This antibody Fv covers a mostly helical face of TusA, a small sulfurtransferase from Pseudomonadota. One helix offers leucine and isoleucine side chains among arginines and lysines, with a cysteine and a proline in the loop leading into it. A neighbouring helix adds a more polar stretch of surface. Every structure and binding outcome described here is computed, and none has been measured.

The target sequence: MTEHLLDARGLTCPLPILRARKQLKLLEAGQCLTVLATDPSARRDFPSFCAQTGQRLVEESCDADGVLRFVIEKGA

The starting Fv: VH: EVQLQQSGAELVRPGALVKLSCKASGFTFEYDFMHWVKQRPEQGLEWIGRIFLDDGDTIYDPKFQGKASITADTSSNTAYLQLSSLTSEDTAVYYCARQVFSPEEYDKFYWGQGTSVTVSS VL: DIQMTQSPASLSVSVGETVTITCRASENIYNDLAWYQQKQGKSPQLLVYAASSLADGVPSRFSGSGSGTQYSLKINSLQSEDFGNYYCQHGYFLYPLTFGGGTKLEIK

Predicted complex (target, then binder):
Amino acid sequence: MTEHLLDARGLTCPLPILRARKQLKLLEAGQCLTVLATDPSARRDFPSFCAQTGQRLVEESCDADGVLRFVIEKGA
Amino acid sequence: EVQLQQSGAELVRPGALVKLSCKASGFTFEYDFMHWVKQRPEQGLEWIGRIFLDDGDTIYDPKFQGKASITADTSSNTAYLQLSSLTSEDTAVYYCARQVFSPEEYDKFYWGQGTSVTVSS
Amino acid sequence: DIQMTQSPASLSVSVGETVTITCRASENIYNDLAWYQQKQGKSPQLLVYAASSLADGVPSRFSGSGSGTQYSLKINSLQSEDFGNYYCQHGYFLYPLTFGGGTKLEIK
């Protein structure tokens, strides 16, 4: 499994989403992008983005330091 | 300072085709979108579609699929809206609206002055 | 598609009054909501983005609020220059956008 990472920590809305969109366009269906974010709005934005663009949100978590982690599977 | 200059008013016949332009001046941003919006006389705003100037990615409202075509020439900072098979329902003011995203410019929208299209039989 | 229902369609009010305009979305829109003002013969102008953030240069008598499917624009102490049309709009510009039907704010 090829891992792809986008470090969007420190970026504010909507930059994490826009960067994730660019990265996902480079992936083939079924490949995953992991995104790290610190803007609280990412909790709302990434599920909405995935639902509206046909990507699958595989994982969503938050570590002890408040860093949000999203794993997004590129859709068809 | 960002400015949008739209092409002049159009008086056209039914069945014709028209191509409107919207030239942006000022500066270029990493994430730069051009939207087109229709407003019929005394009516609300209808989004037609937008083009992402970075990669040319274009999406349309389903109601405008087949009616509208949005393109851009990044060398001249100009976006275009082409309307085909014109009818009286296409009589409207058409706005371009530029949206850019950067830390400094996120809260700014730039609207063109509008282009009036009149379709007369 | 997400439907935006804006109400009321029109208001007739006096200078100095407080006005509230609402938009209801057909599903959760995650605060992706903007408010615009449009004067007759002019381009729309952004008032509020992200449901509650005031755009640059917009007077503090304007405020946005809401979450989920329910959003409001409030105008305190109306001024004569506030009369015109108001629209809510949903969507980051990555997706199809939707405008509400509009609210015409008239002097009483």
């Amino acid at each position: 499994m090829t891992e792809h990472l986008l470090d969007a920590r420190g970026l504010t809305c909507p930059l994490p989403i826009l960067r994730a969109r660019k990265q996902l366009k480079l992936l083939e269906a079924g490949q995953c992008l992991t995104v790290l974010a610190t803007d609280p709005s990412a909790r709302r934005d990434f599920p909405s983005f995935c639902a509206q663009t046909g990507q699958r949100l595989v994982e969503e978590s938050c570590d002890a330091d408040g860093v949000l982690r999203f794993v997004i599977e590129k859709g068809a | 300072e960002v400015q949008l200059q739209q092409s002049g008013a159009e008086l056209v016949r039914p069945g014709a085709l028209v191509k409107l332009s919207c030239k942006a001046s000022g500066f270029t941003f990493e994430y730069d979108f051009m939207h087109w919006v229709k407003q019929r006389p005394e009516q609300g705003l209808e989004w037609i579609g937008r083009i992402f100037l970075d990669d040319g990615d274009t999406i349309y409202d389903p109601k405008f699929q087949g009616k509208a075509s949005i393109t851009a020439d990044t060398s001249s900072n100009t976006a275009y809206l082409q309307l085909s098979s014109l009818t009286s329902e296409d009589t409207a003011v058409y706005y371009c609206a530029r949206q850019v995203f950067s830390p400094e410019e996120y809260d700014k929208f730039y609207w063109g002055q509008g282009t009036s299209v009149t379709v007369s039989s | 598609d997400i439907q935006m229902t804006q109400s009321p369609a029109s208001l007739s009010v006096s200078v100095g009054e407080t006005v509230t305009i609402t938009c209801r979305a057909s599903e959760n829109i995650y605060n992706d909501l903007a408010w615009y003002q449009q004067k007759q013969g002019k381009s729309p102008q952004l008032l509020v983005y992200a449901a509650s953030s005031l755009a640059d240069g917009v007077p503090s008598r304007f405020s946005g609020s809401g979450s989920g499917t329910q959003y409001s624009l409030k105008i305190n102490s109306l001024q004569s220059e506030d009369f015109g049309n108001y629209y809510c709009q949903h969507g980051y510009f990555l997706y199809p956008l939707t405008f509400g039907g509009g609210t015409k704010l008239e002097i009483k």

Residues of the binder carry H: for the heavy chain or L: for the light chain, numbered sequentially along each chain rather than by an antibody scheme. Residues without a prefix belong to the target. Each trial is compared with the parent sequence, meaning the best design up to that point.

Would H:Tyr31 to Arg, together with L:Tyr95 to Asn, make predicted binding better or worse? Worse. In the parent, H:Tyr31 of CDR-H1 rests against Leu15, Leu18 and Lys22, while L:Tyr95 of CDR-L3 only grazes Ser48 and Gln52. The variant cannot be placed reliably on the target, so its contacts are unknown. A positive charge seems a poor match for leucines flanked by basic residues, though either mutation could be responsible. The parent stays.

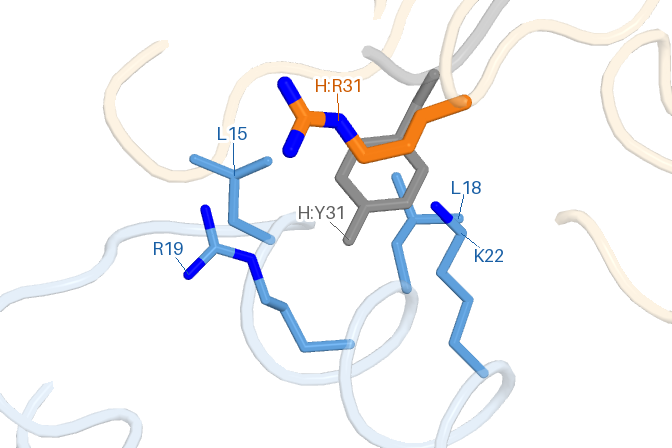
H:Tyr31 to Arg near Leu15, Leu18, Arg19 and Lys22, with the variant laid onto the parent's pose, the old side chain in gray, the new one in orange and target residues in blue. Each close-up shows one of several predicted models, with close polar atoms joined by dashes; the discussion ignores those that don't recur across predictions.

Is a variant with H:Arg50 to Lys, H:Asp54 to Ser and L:His90 to Asn an improvement or a regression? Neither; it is predicted to perform on par. These positions, the first two in CDR-H2 and the last in CDR-L3, make no lasting contact with the target before or after. Nearby, H:Asp57 gains a salt bridge to Lys25 and L:Tyr92 trades Cys13 for Arg44, with no net benefit. The mutations are dropped.

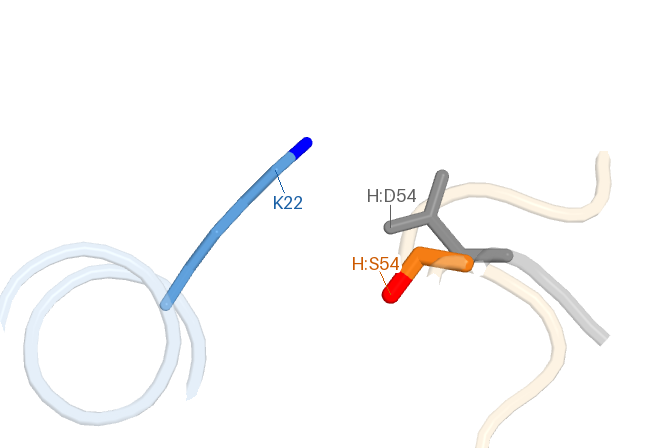
H:Asp54 to Ser, shown with the target's Lys22.

Does H:Tyr31 to Phe represent an improvement in modelled binding? Yes, it does. The ring keeps Leu15 and Leu18 and now lies against Arg19 in place of Lys22. The only chemical difference is the missing hydroxyl, which suggests that a purely nonpolar ring sits more comfortably on these leucines and the hydrocarbon stem of the arginine. The gain comes even though H:Tyr106 loses touch with Pro14. This variant becomes the parent sequence.

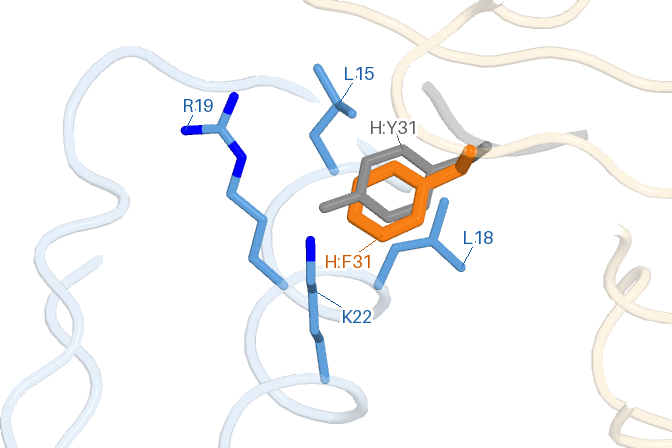
H:Tyr31 to Phe among Leu15, Leu18, Arg19 and Lys22.

Is L:Tyr95 to Gln worth pursuing? Not for binding, which is predicted to be about the same. The tyrosine only brushes Gln52, and the glutamine finds no regular partner. This ring at the edge of the interface appears to contribute little, and the parent is kept.

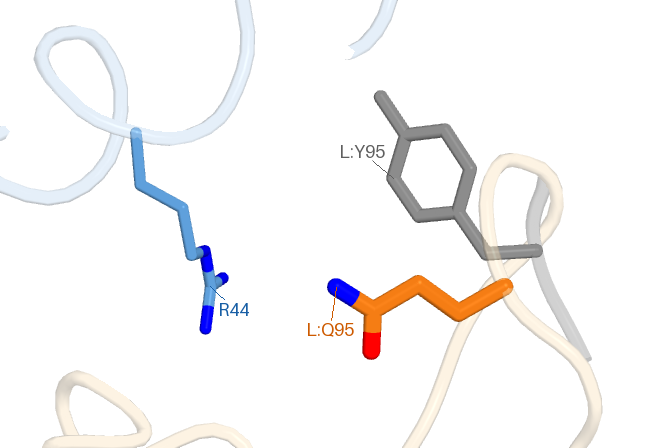
L:Tyr95 to Gln with Arg44, the parent laid onto the variant's pose.

Does H:Phe52 to Val hurt the binder? No, computed binding is essentially unchanged. The CDR-H2 phenylalanine leans on Arg21, which the shorter valine hardly reaches, and L:Tyr95 picks up a hydrogen bond to Asp45. An aromatic ring seems dispensable here, but with nothing gained overall, valine is not carried forward.

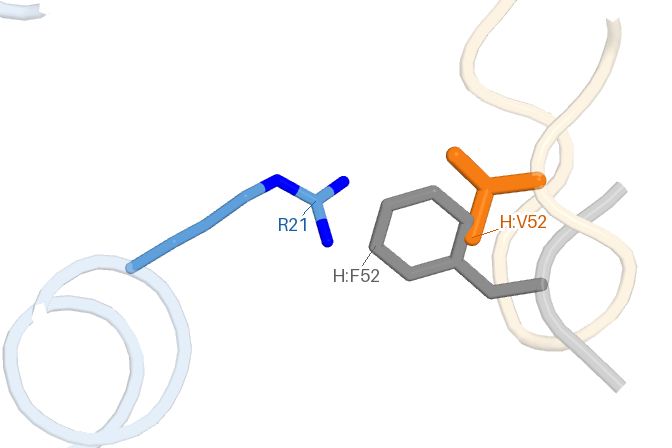
H:Phe52 to Val beside Arg21.

What would H:Asp55 to Lys do to predicted binding? Make it worse. This CDR-H2 aspartate forms salt bridges with Arg21 and Lys25, and the mutation puts a positive charge in its place. The binder shifts on the target, leaving the lysine in faint contact with Thr53 and Ala76. H:Phe31 comes off Leu15 and Leu18, and H:Glu30 loses a salt bridge to Arg19. New contacts, such as a hydrogen bond from H:Arg50 to Gln52, do not compensate. The aspartate probably helps hold the whole binder in register, and it stays.

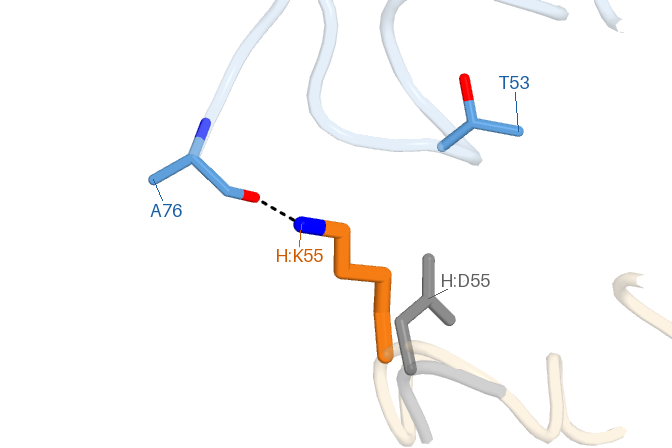
H:Asp55 to Lys with Thr53 and Ala76, the parent laid onto the variant's pose.

In terms of binding, is H:Phe52 to Leu with H:Pro103 to Glu a step forward or back? A predicted step forward. In CDR-H3, the proline touches Leu15, whereas the glutamate lies along Leu11 and Arg19 and forms a salt bridge with that arginine. H:Leu52 makes only slight contact with Arg21, and H:Asp57 now nestles against that side chain. The new charge pair is the likelier explanation, since shrinking H:Phe52 to valine was neutral, but neither mutation is tested alone. Both enter the parent sequence.

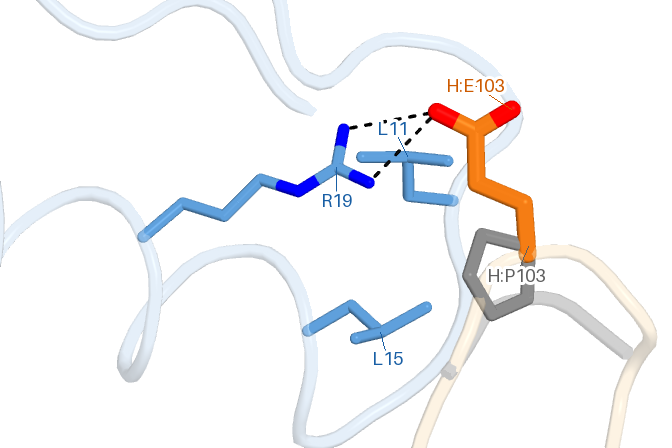
H:Pro103 to Glu with Leu11, Leu15 and Arg19.

Do L:Tyr30 to Asp and L:Leu97 to Tyr improve the modelled binding? Yes, they do. The CDR-L1 tyrosine sits against Ser41 and Arg44; the aspartate keeps the contact with Arg44 and adds a salt bridge. Position L:97, in CDR-L3, stays clear of the target with either side chain, although its loop rearranges, with L:Phe93 leaving Arg21 and gaining Pro14. Matching an arginine with an acid is a plausible source of the gain, but the credit belongs to the pair, and both are carried forward.

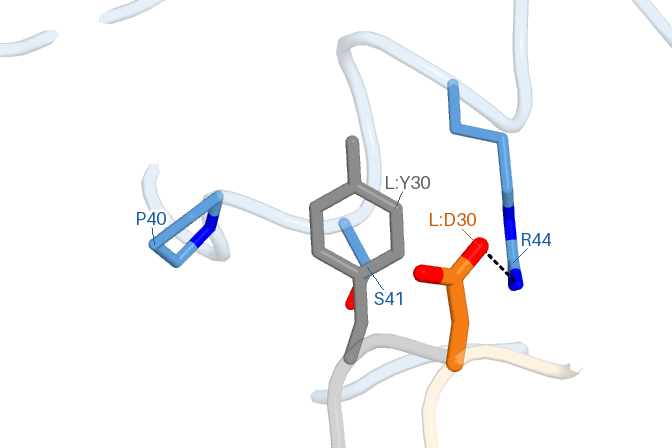
L:Tyr30 to Asp with Pro40, Ser41 and Arg44.

Is the variant with H:Phe31 to His and L:Tyr95 to His worth pursuing? No, it is expected to bind worse. H:His31 keeps Leu18 and Arg19 and reaches Lys22, but lets go of Leu15. L:His95 adds a hydrogen bond to Gln52, which the tyrosine merely touches, while the backbone of L:Leu94 loses its own bond to that residue. The smaller, more polar ring at H:31 may cover the leucines less well. The parent is unchanged.

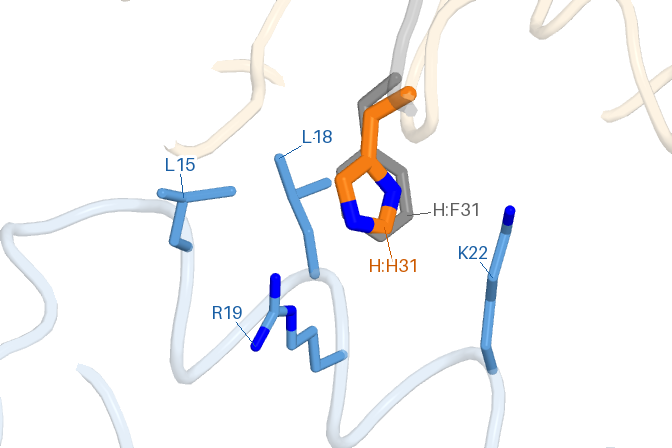
H:Phe31 to His among Leu15, Leu18, Arg19 and Lys22.

Do H:Asp32 to Glu and H:Tyr106 to His harm binding? No, the prediction hardly moves. Position H:32, in CDR-H1, has no stable contact either way. H:Tyr106, in CDR-H3, covers Thr12, Cys13 and Pro14 and hydrogen bonds to the Cys13 backbone, and the histidine keeps none of this. New light-chain contacts with Arg44 and Ser48 may offset the loss, or the tyrosine may matter less than its contacts suggest. The variant is set aside.

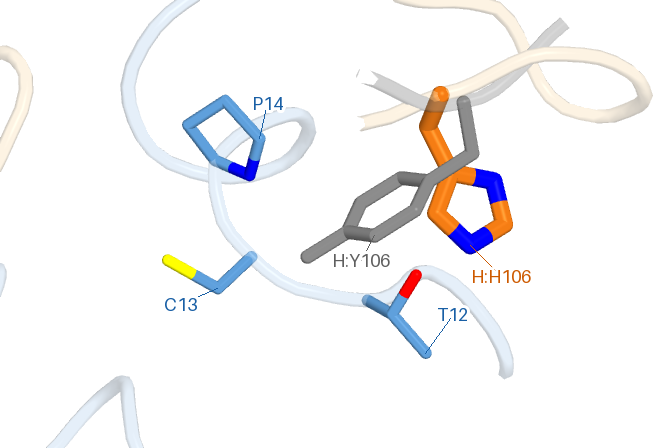
H:Tyr106 to His with Thr12, Cys13 and Pro14.

Would H:Phe31 to Thr, combined with H:Leu52 back to Phe, leave the binder better or worse off? Far worse, by prediction. Threonine reaches only Leu15, giving up Leu18 and Arg19. The restored H:Phe52 touches Leu18, where the leucine had skimmed Arg21, but H:Phe101 loses Leu18, H:Glu103 loses Leu11, and the salt bridge between H:Glu30 and Arg19 breaks. Since earlier parents accommodate H:Phe52, the small threonine is the stronger suspect. Neither mutation is kept.

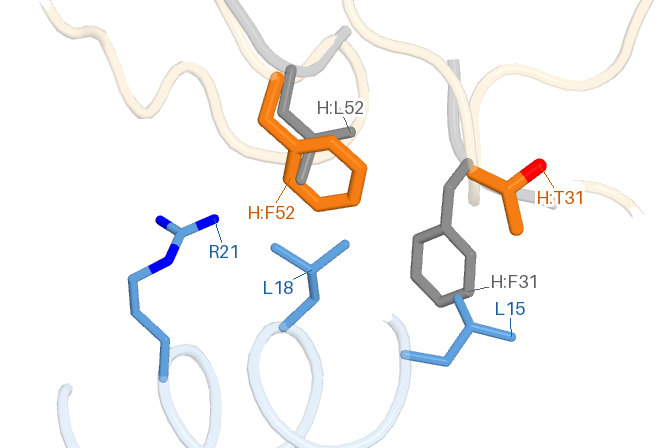
H:Phe31 to Thr and H:Leu52 to Phe with Leu15, Leu18 and Arg21, the parent laid onto the variant's pose.

Are H:Glu104 to Asp and L:Gly91 to Asp an advance or a setback? Neither; computed binding is level with the parent. These CDR-H3 and CDR-L3 positions do not engage the target in either form, so the added acid at L:91 has no target partner. L:Leu94 moves from Gln52 to Ser48 and L:Tyr92 gains Arg44, to little effect. The parent remains.

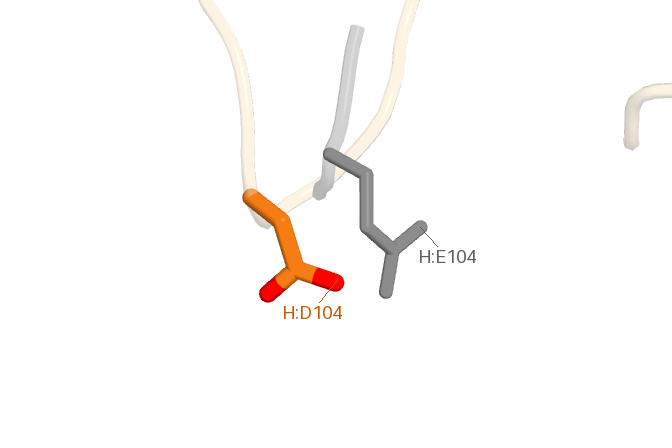
H:Glu104 to Asp, with no target residue close enough to be drawn.

Does the combination of H:Asp57 to Asn, H:Ser102 to Pro and L:Phe93 to Tyr improve binding? No, it is a large predicted regression. In the parent, H:Asp57 forms a salt bridge with Arg21, H:Ser102 grazes Leu15, and L:Phe93 lies across Pro14, Ile17 and Leu18. The variant has no dependable binding position to inspect. It removes a paired charge, constrains the CDR-H3 backbone and brings a hydroxyl to a nonpolar patch, and any of these could do harm. All three are discarded.

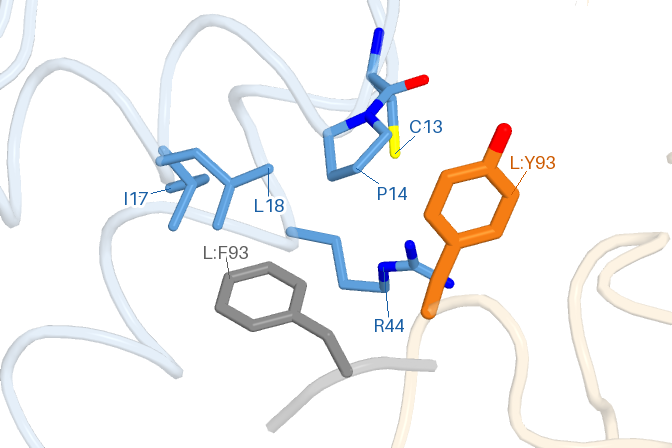
L:Phe93 to Tyr with Cys13, Pro14, Ile17, Leu18 and Arg44, the variant laid onto the parent's pose.

Is it worth combining H:Met34 to Gln, H:Tyr106 to His and L:Gly91 to Asp? Yes, this variant is predicted to bind better. None of the new side chains holds a contact with the target, and H:Tyr106 again gives up the loop around Cys13. Elsewhere, H:Glu30 switches its salt bridge from Arg19 to Lys22, H:Phe101 gains Leu15 and L:Tyr92 gains Arg44, while L:Phe93 loses Leu18. The contacts do not really explain the gain. Only the CDR-H1 mutation H:Met34 to Gln is new, the others having appeared in neutral variants, but it is not tested alone. All three join the parent sequence.

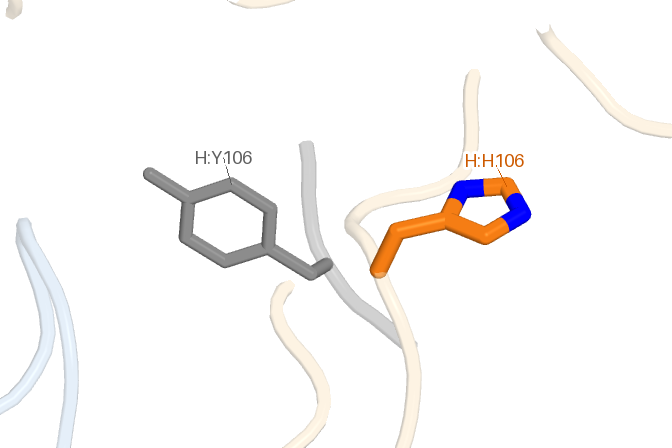
H:Tyr106 to His, with the parent laid onto the variant's pose and no target residue near enough to be drawn.

Does L:Phe93 to Ser hurt? Yes, it weakens modelled binding. The phenylalanine spans Cys13, Pro14, Ile17 and Asp45, bridging the loop and both helices, whereas serine retains only Pro14. As the sole mutation, it gives good evidence that this spot rewards a sizeable hydrophobic side chain. The phenylalanine stays.

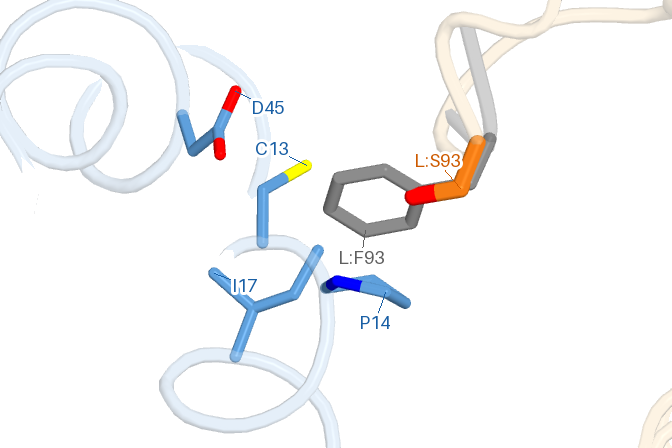
L:Phe93 to Ser with Cys13, Pro14, Ile17 and Asp45.

Would H:Asp57 to Leu, L:Asp30 to Gly and L:Tyr95 to His raise or lower predicted binding? They lower it. H:Leu57 still lies against Arg21 but cannot form the salt bridge. L:Gly30 loses what has become a faint contact with Arg44, and L:His95 loses the tyrosine's light touch on Ser48 and Gln52. L:Tyr92 also comes away from Asp45. Removing acids from a binder that faces arginines is a reasonable explanation, although the individual effects cannot be separated. The parent holds.

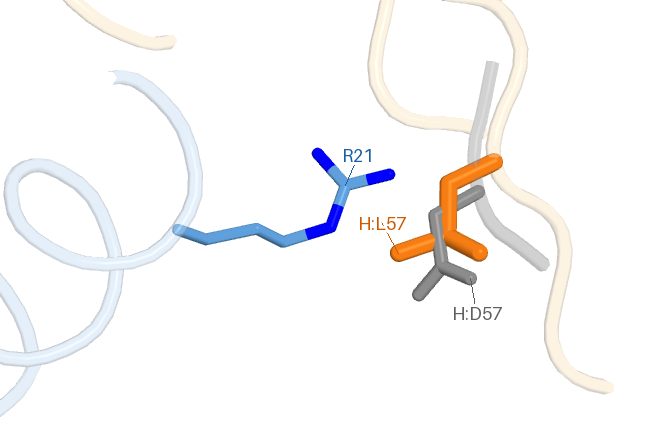
H:Asp57 to Leu beside Arg21.

Is a variant with H:Phe31 to Trp, L:Phe93 to Trp and L:Leu94 to Arg an improvement or a regression? A large regression in the prediction. The parent's H:Phe31 covers Leu15, Leu18, Arg19 and Lys22, and L:Phe93 covers the patch around Pro14 and Ile17. L:Leu94 rests on Ser48 and Phe49, with its backbone hydrogen bonded to Gln52. No trustworthy complex emerges for the variant. The tryptophans may be too bulky, or the arginine unwelcome next to Phe49, and none is adopted.

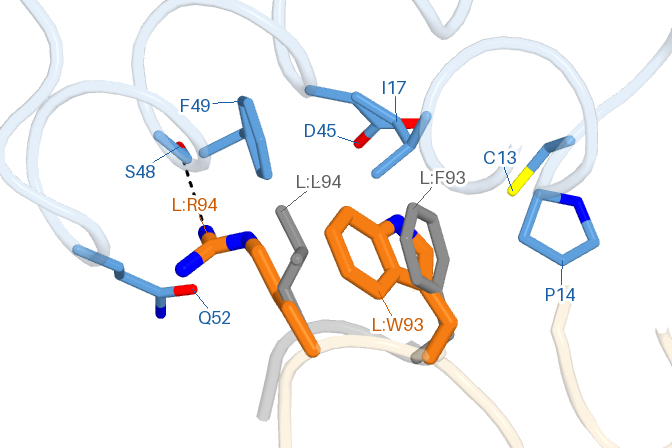
L:Phe93 to Trp and L:Leu94 to Arg with Cys13, Pro14, Ile17, Asp45, Ser48, Phe49 and Gln52.

The best design overall is therefore the parent sequence that emerges from the H:Met34 to Gln trial. It differs from the start by H:Phe31, H:Gln34, H:Leu52, H:Glu103, H:His106, L:Asp30, L:Asp91 and L:Tyr97. It is predicted to bind far better than the starting Fv, and its interface is modelled with confidence.

The final sequence: VH: EVQLQQSGAELVRPGALVKLSCKASGFTFEFDFQHWVKQRPEQGLEWIGRILLDDGDTIYDPKFQGKASITADTSSNTAYLQLSSLTSEDTAVYYCARQVFSEEEHDKFYWGQGTSVTVSS VL: DIQMTQSPASLSVSVGETVTITCRASENIDNDLAWYQQKQGKSPQLLVYAASSLADGVPSRFSGSGSGTQYSLKINSLQSEDFGNYYCQHDYFLYPYTFGGGTKLEIK

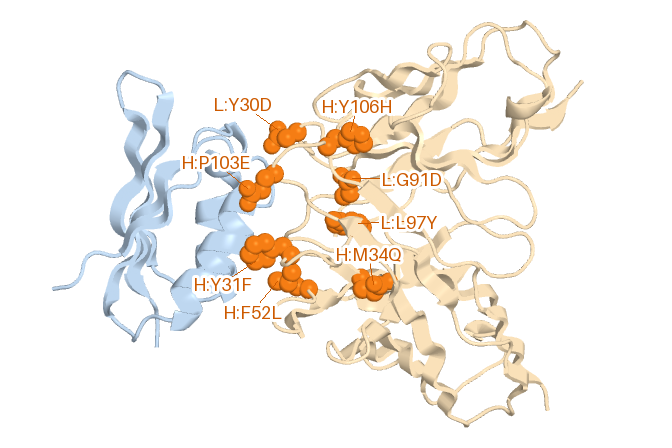
The whole final complex, with the target in pale blue, the binder in pale orange and the side chains that differ from the start as orange spheres.

For this face of TusA, the predictions favor a hydrophobic centre ringed by acids. Phenylalanine is the preferred residue tried at H:31, over Leu15 and Leu18, and at L:93, over Cys13, Pro14 and Ile17. In the final model, H:Phe33, H:Leu52 and H:Phe101 complete the cover of Leu18, L:Leu94 rests on Phe49, and L:Tyr92 hydrogen bonds to Asp45.

Around that centre, the predictions favor a negative partner for the target's basic residues. H:Asp55 pairs with Arg21 and Lys25, H:Asp57 with Arg21, H:Glu103 with Arg19, and H:Glu30 and H:Asp54 with Lys22. Arg44 ends up paired with L:Asp32, with L:Asp30 close by. Not every contact appears essential: H:52 tolerates smaller hydrophobic residues, and H:54, H:106 and L:95 each change in a variant with no predicted loss.

The predictions argue against a positive charge at H:55 and a small polar residue at L:93. With less certainty, because those mutations come in groups, they also discourage removing the acid at H:57 and replacing either of the key phenylalanines, H:Phe31 and L:Phe93, with something more polar or bulkier.